User: The target is a DUF3617 family protein from Pseudomonadota: MKYRFSLLACLSAAFLSFPLKAETTLPQEHPLVGLWRINLPEQNCSEIYDIRTDGTTQILSGGQVVQTRYDISLRPDAQGFYKWVDTVIQVNSESDCMGNVVPNGNVATNYIVMHVSGAKFMMCQKAELDTCFGPFLKEEGI

The starting minibinder has 89 residues: MSEEKLKLSLSKEERKSLKVISKLIKKYLKELYELGIPPNEVFFILFEGDDALKELIEEAKESGNDPEEQIKLIEKIYKEFKEEMEKLK

This is the structural model for those sequences.
């Protein structure tokens, strides 16, 4: 009757069953992974988006630096839109190109229309083409 | 926030073109699906103009397919786009 009762640590196995599927990452070959620029010429300003495979984006806009946690669809819908839900997880106290600040926890939903080349996209407020802005242009790095 | 970027990243003329493009793609959506033409490909052709159309035609020839119906539809939509934009001047 001298079983190692430490094998009754089935309770530790219970917390190992917690699902991780709620967090989205992207494969390296996903067309949105990479570094992107949008120009705002009337503001004499540009924004840089660094969309990473690990589920995070960094956004540089004026003096503002934002880290987000994204949920981006793996494939476009039948109309060609990727859905992007973005949650701010860290931000400095600086203003963006438009003079705005954004709070931690802010959630934005946007839709992406990708050019077939993979070198540009438009971001849209709705899954409707007349709500799009850009272009966002792929950067080759510095 | 996105509303500001729309006004700041695009000229007034580009914003007008988005409305025309959106309308035309909706008008031809059934035909685009029947021919297997992605609506986003047409969007960029219309938004970027003549050079994008030329590139599409050259790529279609290189593919070894004969996409005459697809090119014909895209050229029809492009002609209507130019006509609609001319009316707005």
């Amino acid at each position: 009757m001298k079983y190692r009762f430490s094998l009754l640590a089935c309770l530790s196995a219970a917390f190992l069953s917690f699902p991780l599927k709620a967090e989205t990452t992207l494969p390296q070959e996903h067309p949105l992974v990479g570094l992107w620029r949008i120009n705002l010429p009337e503001q004499n300003c540009s924004e840089i988006y660094d969309i990473r495979t690990d589920g995070t984006t960094q956004i540089l806009s004026g003096g503002q630096v934002v880290q987000t946690r994204y949920d981006i669809s793996l494939r476009p819908d039948a109309q060609g839109f990727y859905k992007w839900v973005d949650t701010v997880i860290q931000v400095n106290s600086e203003s963006d190109c438009m003079g705005n600040v954004v709070p931690n926890g802010n959630v934005a939903t946007n839709y992406i229309v990708m050019h077939v080349s993979g070198a540009k996209f438009m971001m849209c407020q709705k899954a409707e083409l007349d709500t799009c802005f850009g272009p966002f242009l792929k950067e080759e790095g510095i | 926030m996105s509303e500001e970027k729309l006004k700041l990243s695009l000229s007034k003329e580009e914003r007008k073109s988005l409305k025309v493009i959106s309308k035309l793609i909706k008008k031809y959506l059934k035909e685009l699906y029947e021919l297997g033409i992605p609506p986003n490909e047409v969007f960029f052709i219309l938004f970027e103009g003549d050079d994008a159309l030329k590139e599409l035609i050259e790529e279609a020839k290189e593919s070894g397919n004969d996409p005459e119906e697809q090119i014909k539809l895209i050229e029809k939509i492009y002609k209507e786009f130019k006509e609609e934009m001319e009316k707005l001047k």

How does it sit on the target?

Expert: Its first three helices form the interface. In helix 1, Lys5 makes a salt bridge with target Glu47, and Ser9 lies against target Ile38 and Gly134. Helix 2 meets the target loop carrying Leu129 and Asp130. In helix 3, Phe43, Phe44 and Phe47 gather around target Met122, while Glu48 pairs with target Lys120. All structures and binding effects here are computed estimates, untested by experiment. This design is our first reference, the one to which changes are made and compared.

User: Is it correct that a variant with glutamate in place of Leu6, isoleucine in place of Leu18, leucine in place of Ile45 and lysine in place of Glu59 outperforms the reference?

Expert: Incorrect; predicted performance is on par. Residue 6 leaves target Thr131 and only grazes Gln125, while Ile18 settles against target Asp130. Residue 45 has no lasting contact either way, and Lys59 merely brushes target Val116.

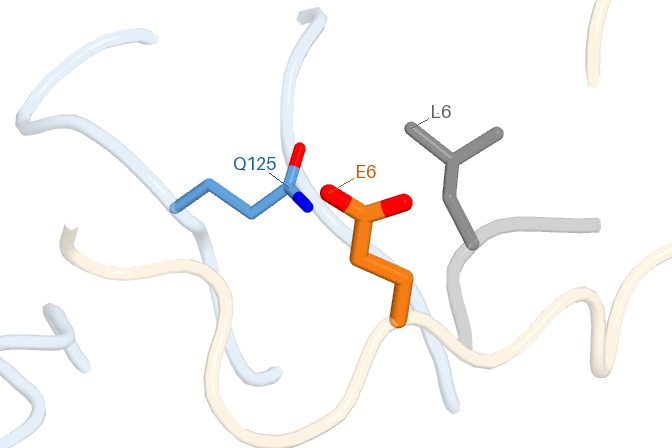
Glutamate (orange) in place of Leu6 (gray), with target Gln125 (blue) and the old binder laid onto the new pose. In every panel, a dashed line is a polar contact in that particular model; the text goes by what most predictions agree on, which may be fewer bonds.

User: Do proline in place of Ser2, valine in place of Leu6, aspartate in place of Leu18 and isoleucine in place of Phe47 leave binding intact?

Expert: No, they severely impair predicted binding. In the reference, Ser2, Leu6 and Phe47 meet target Gln125, Thr131 and Met122, respectively. The variant cannot be placed reliably, so contacts cannot show which change is responsible.

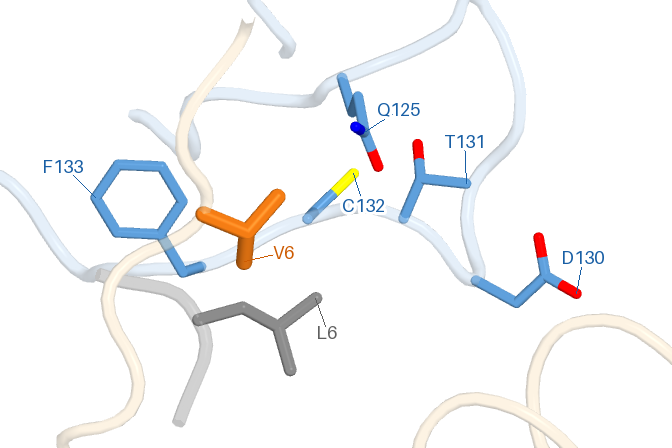
Valine in place of Leu6, with target Gln125, Thr131 and Cys132.

User: Does a variant with lysine in place of Ser2, phenylalanine in place of Leu8, aspartate in place of Asn40 and tyrosine in place of Phe44 bind less well?

Expert: Yes, it is predicted to bind far less well. The changes involve Leu8's contact with target Met98, Asn40's hydrogen bond to the target Met114 backbone and Phe44's broad footprint. No dependable arrangement emerges, and the cause remains unresolved.

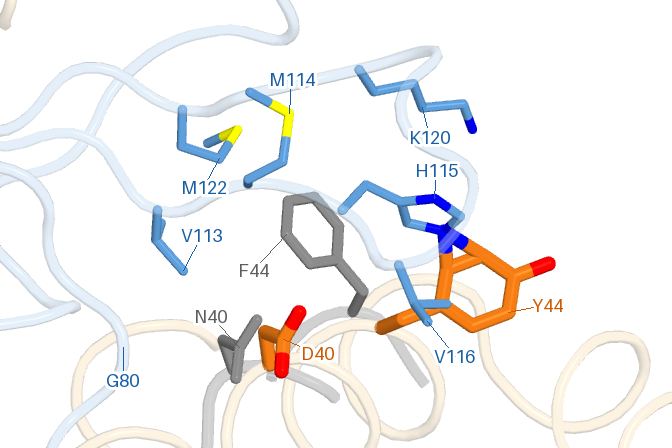
Tyrosine in place of Phe44 and aspartate in place of Asn40, with target Met114, His115 and Met122.

User: Say we put arginine in place of Leu29. Gain, loss, or no real change?

Expert: No real change is predicted. This helix 2 leucine has no stable contact, and arginine only skims target Gln79, suggesting a peripheral position.

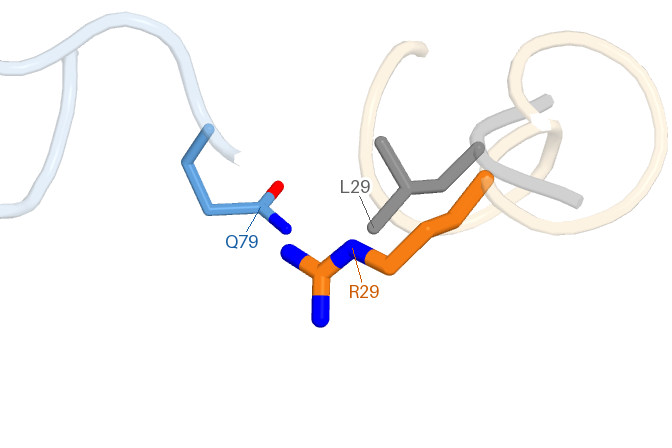
Arginine in place of Leu29, with target Gln79.

User: Is tryptophan in place of Ser9 an upgrade or a downgrade?

Expert: A large predicted downgrade. Serine fits against target Ile38 and hydrogen-bonds to the Gly134 backbone. Tryptophan gives up both for target Leu40, Met98 and Phe133, and binder Ser2 and Glu4 lose contacts too. The bulky ring probably keeps helix 1 from seating as before.

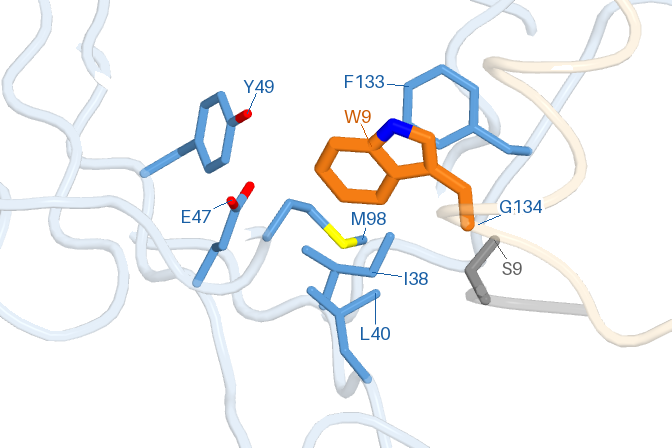
Tryptophan in place of Ser9, with target Ile38, Leu40, Met98, Phe133 and Gly134.

User: Is it correct that threonine in place of Ser22 outperforms the reference?

Expert: Incorrect; it is predicted to underperform. Serine touches target Leu129 and Asp130. Threonine adds a hydrogen bond to the Asp130 backbone, but both it and binder Ile25 lose Leu129. Its branch close to the backbone may disturb how helix 2 meets this loop.

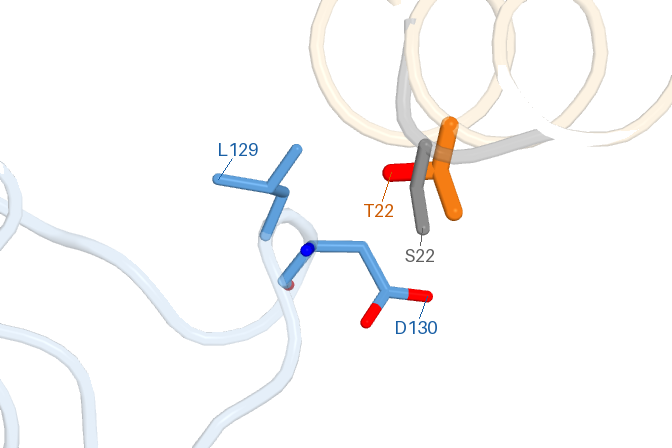
Threonine in place of Ser22, with target Leu129 and Asp130.

User: Do histidine in place of Ser2, glutamine in place of Glu3, glutamate in place of Ser22 and glycine in place of Phe44 leave binding intact?

Expert: No, predicted binding is greatly impaired, and the binder's placement becomes uncertain. Glycine removes the ring that lies across target Val113 to His115 and Lys120 to Met122. That is a plausible cause, although this variant does not isolate it.

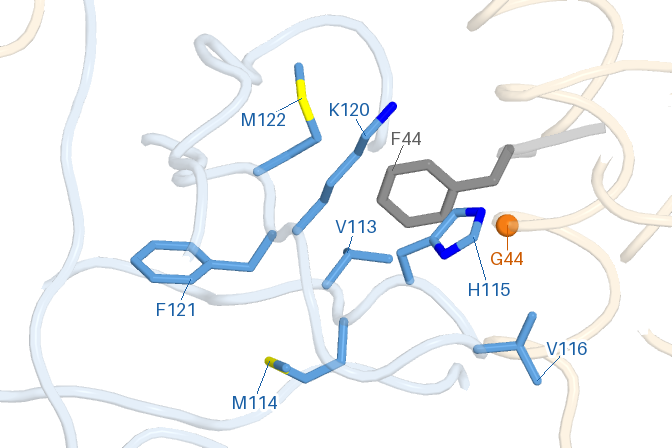
Glycine in place of Phe44, with target Val113, His115, Lys120 and Met122.

User: Does the variant with tryptophan in place of Phe44 bind less well?

Expert: No, it is predicted to bind better, and becomes the reference. Tryptophan covers the same target residues, Val113 to His115 and Lys120 to Met122, and its larger ring probably fills that surface more fully. Elsewhere, binder Leu18 gains target Cys132, and binder Asn40 moves its hydrogen bonding from target Met114 to Gln79.

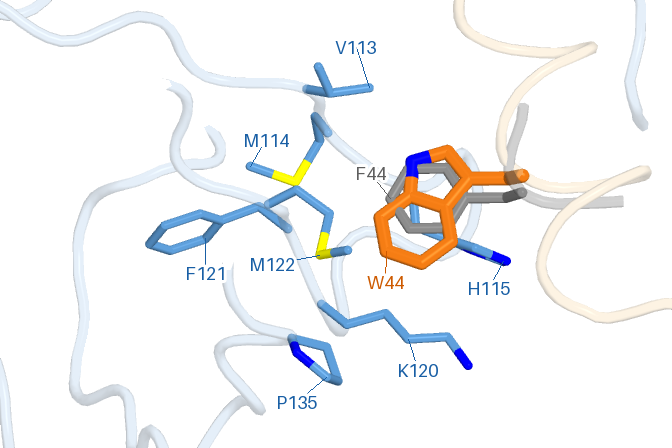
Tryptophan in place of Phe44, with target Val113, His115, Lys120 and Met122.

User: Say we add tyrosine in place of Phe43. Gain, loss, or no real change?

Expert: A predicted loss. Either ring contacts target Val113, Met122 and Leu129, but binder Leu18 and Asn40 lose their newly gained contacts. The added hydroxyl may be poorly suited to these nonpolar neighbors.

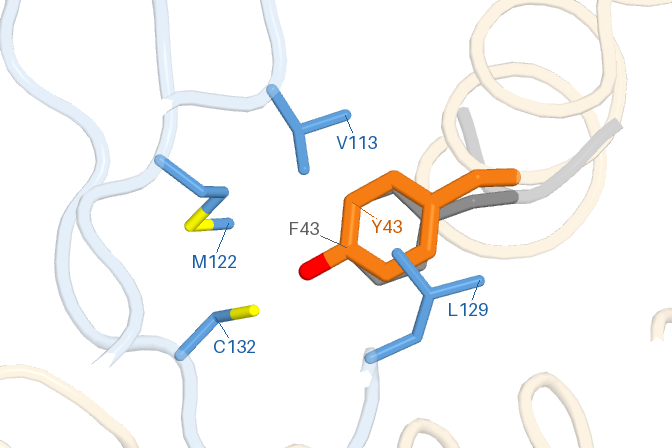
Tyrosine in place of Phe43, with target Val113, Met122 and Leu129.

User: Take asparagine in place of both Ser2 and Ser22, glutamate in place of Leu8 and valine in place of Ile74. Upgrade or downgrade?

Expert: Neither; a sideways move in the predictions. Asn22 adds hydrogen bonds to target Glu128 and the Leu129 backbone. However, Glu8 brings a negative charge near target Glu42, and residue 2 loses target Phe133, so gains and costs may cancel. Residue 74 stays outside the interface.

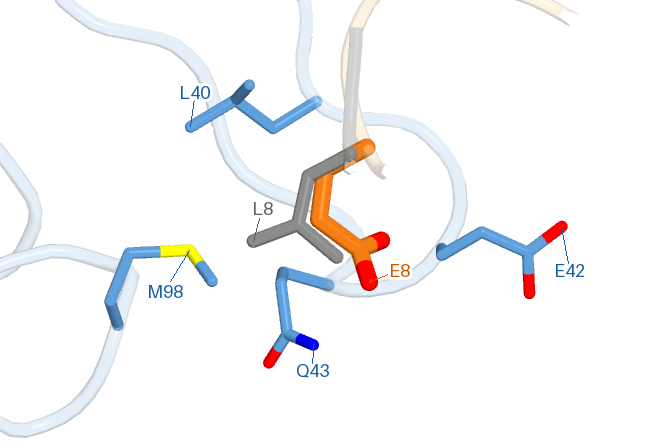
Glutamate in place of Leu8, with target Leu40, Glu42, Gln43 and Met98.

User: Is it correct that a variant with serine in place of Leu6, leucine in place of both Tyr33 and Pro67, and valine in place of Gln70 outperforms the reference?

Expert: Incorrect; computed performance is on par. Leu6 rests against target Thr131 and Cys132, whereas serine only grazes Cys132 and Phe133, suggesting that leucine is dispensable here. Residue 33 remains marginal, and residues 67 and 70, in helix 5, make no lasting contact.

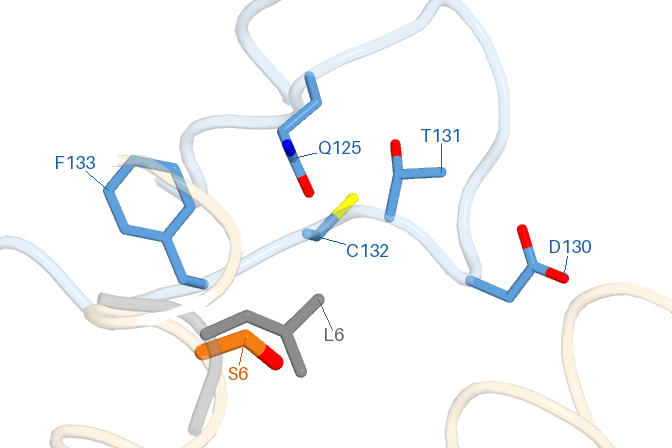
Serine in place of Leu6, with target Thr131, Cys132 and Phe133.

User: Does aspartate in place of Glu3 leave binding intact?

Expert: Yes, predicted binding is essentially untouched. The change shortens a helix 1 side chain while keeping its charge, and either version only just reaches target Gln125.

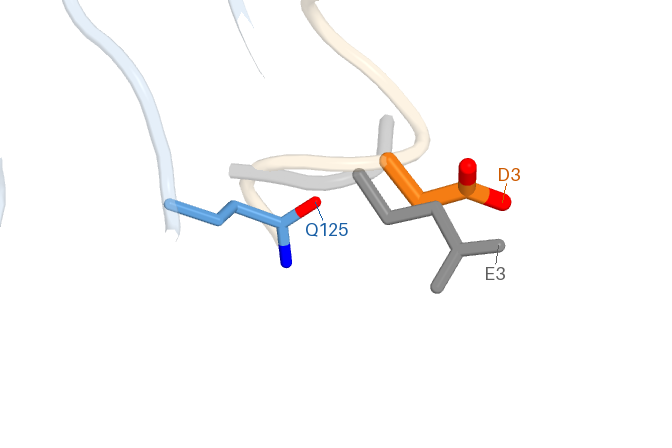
Aspartate in place of Glu3, with target Gln125.

User: Does a variant with asparagine in place of both Ser2 and Ser22, glutamine in place of Leu6 and histidine in place of Ile25 bind less well?

Expert: No, it is predicted to bind better, and all four changes join Trp44 in the new reference. Gln6 replaces leucine's packing with hydrogen bonds to the backbone of target Asp130 and Cys132. Asn22 bonds to target Glu128 and the Leu129 backbone. His25 keeps target Leu129 and adds a bond to the Gln79 backbone, which binder Asn40 releases. Asn2 retains serine's contacts.

Loops often expose backbone groups, which may explain why polar side chains suit this area. Both asparagines appeared earlier without a net gain, but alongside other changes, so no single change earns the credit.

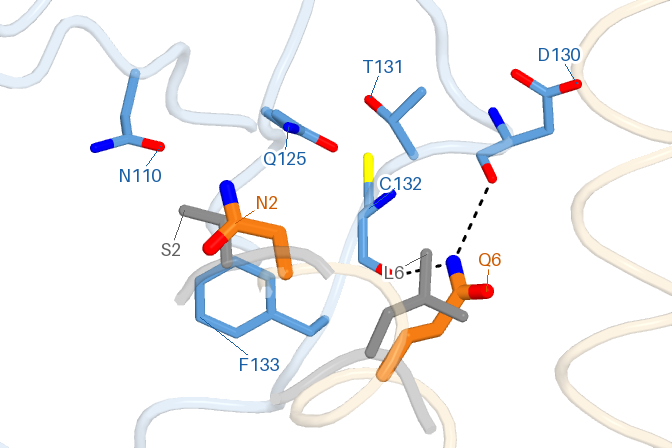
Glutamine in place of Leu6 and asparagine in place of Ser2, with target Gln125, Asp130, Cys132 and Phe133.

User: Say we put lysine in place of Glu4. Gain, loss, or no real change?

Expert: No real change is expected. In this reference, glutamate only brushes target Met98 and Asn100, and lysine leans against Met98. Neither forms a salt bridge, which may be why reversing the charge matters little.

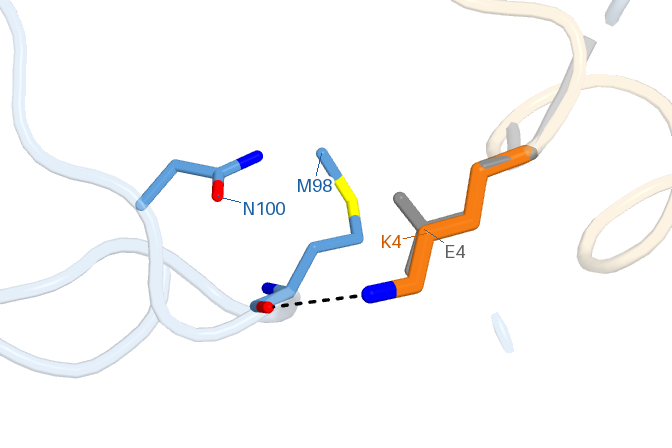
Lysine in place of Glu4, with target Met98 and Asn100.

User: Is glutamine in place of Trp44 an upgrade or a downgrade?

Expert: A large predicted downgrade. Here tryptophan hydrogen-bonds to the target Val113 backbone and covers Met114, His115 and Lys120 to Met122. Glutamine keeps only His115 and bonds to the target Val116 backbone. That bond apparently cannot replace broad aromatic packing.

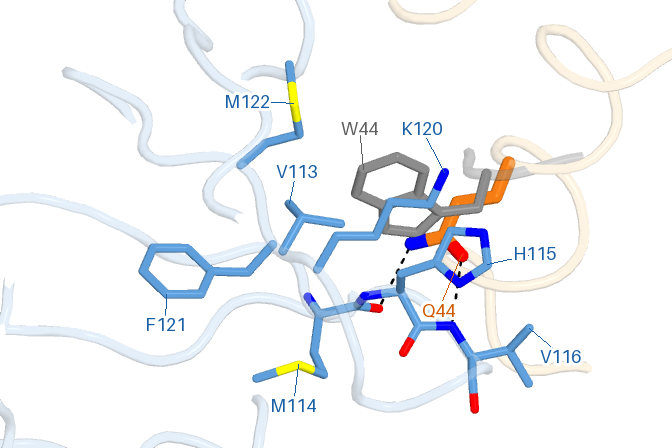
Glutamine in place of Trp44, with target Val113, His115, Val116 and Met122.

User: Is it correct that a variant with isoleucine in place of Leu8, phenylalanine in place of Leu18, serine in place of Asn22 and tyrosine in place of Trp44 outperforms the reference?

Expert: Incorrect; it is predicted to underperform badly. Tyr44 retains only target His115, Ser22 lacks asparagine's hydrogen bonds, and Ile8 loses target Gln43. Residue 18 moves from target Asp130 and Cys132 to Met122 and Leu129. Both variants carrying Tyr44 fare poorly, but neither tests it alone.

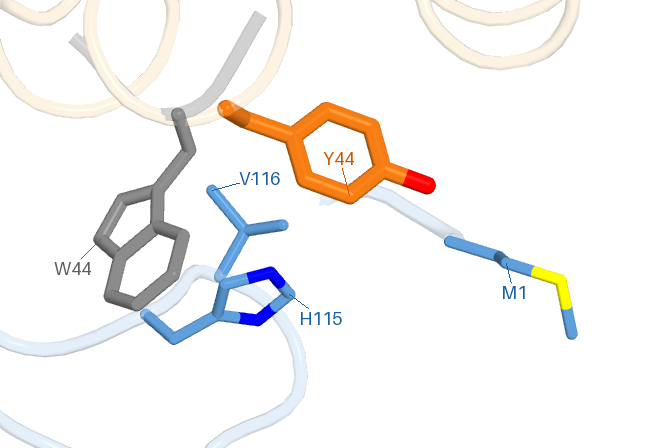
Tyrosine in place of Trp44, with target Met1, His115 and Val116 and the old binder laid onto the new pose.

User: Does isoleucine in place of Phe43 leave binding intact?

Expert: Yes, modelled binding is essentially untouched, and the reference keeps Phe43. Isoleucine loses target Met122 but holds Val113 and Leu129. Taken with the tyrosine result, this suggests that nonpolar character matters more here than an aromatic ring.

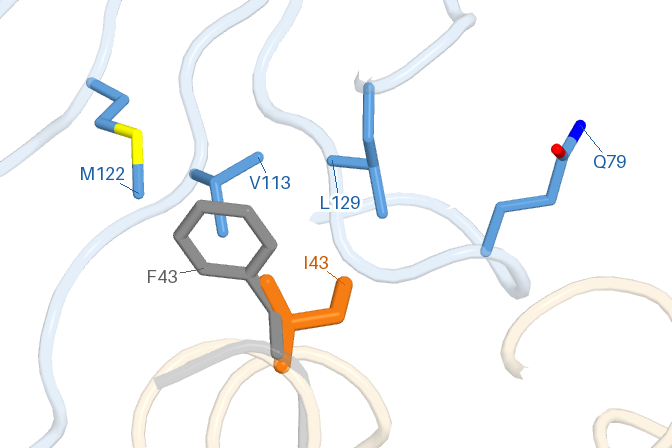
Isoleucine in place of Phe43, with target Val113, Met122 and Leu129.

User: Which design comes out best overall?

Expert: The one carrying Asn2, Gln6, Asn22, His25 and Trp44. It has a confidently modelled interface and is predicted to bind far better than the start: MNEEKQKLSLSKEERKSLKVINKLHKKYLKELYELGIPPNEVFWILFEGDDALKELIEEAKESGNDPEEQIKLIEKIYKEFKEEMEKLK

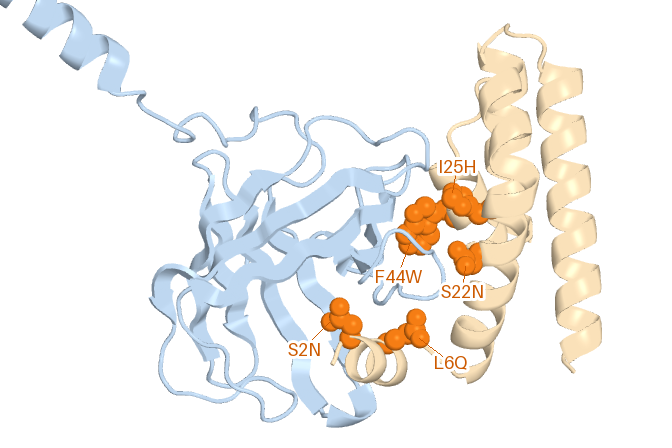
The final complex, with the target pale blue, the binder pale orange and side chains that differ from the start as orange spheres.

User: What does this target want from a binder?

Expert: The predictions favor a broad aromatic side chain at binder position 44, with tryptophan the best of those tried, beside a nonpolar phenylalanine or isoleucine at 43. In helix 1, they favor keeping the small, hydrogen-bonding Ser9. Along the target's loops, they favor Gln6, Asn22 and His25, which bond to backbone groups, though the evidence supports them only as a set with Asn2. Binder Lys5 and Glu48 keep their salt bridges to target Glu47 and Lys120, but no variant tests them. Positions 3, 4 and 29 tolerate the changes tried.

The predictions argue against losing the ring at 44, or placing tryptophan at 9, tyrosine at 43 or threonine at 22. A new hydrogen bond seems a poor trade when it costs packing against the target's strands or its Leu129.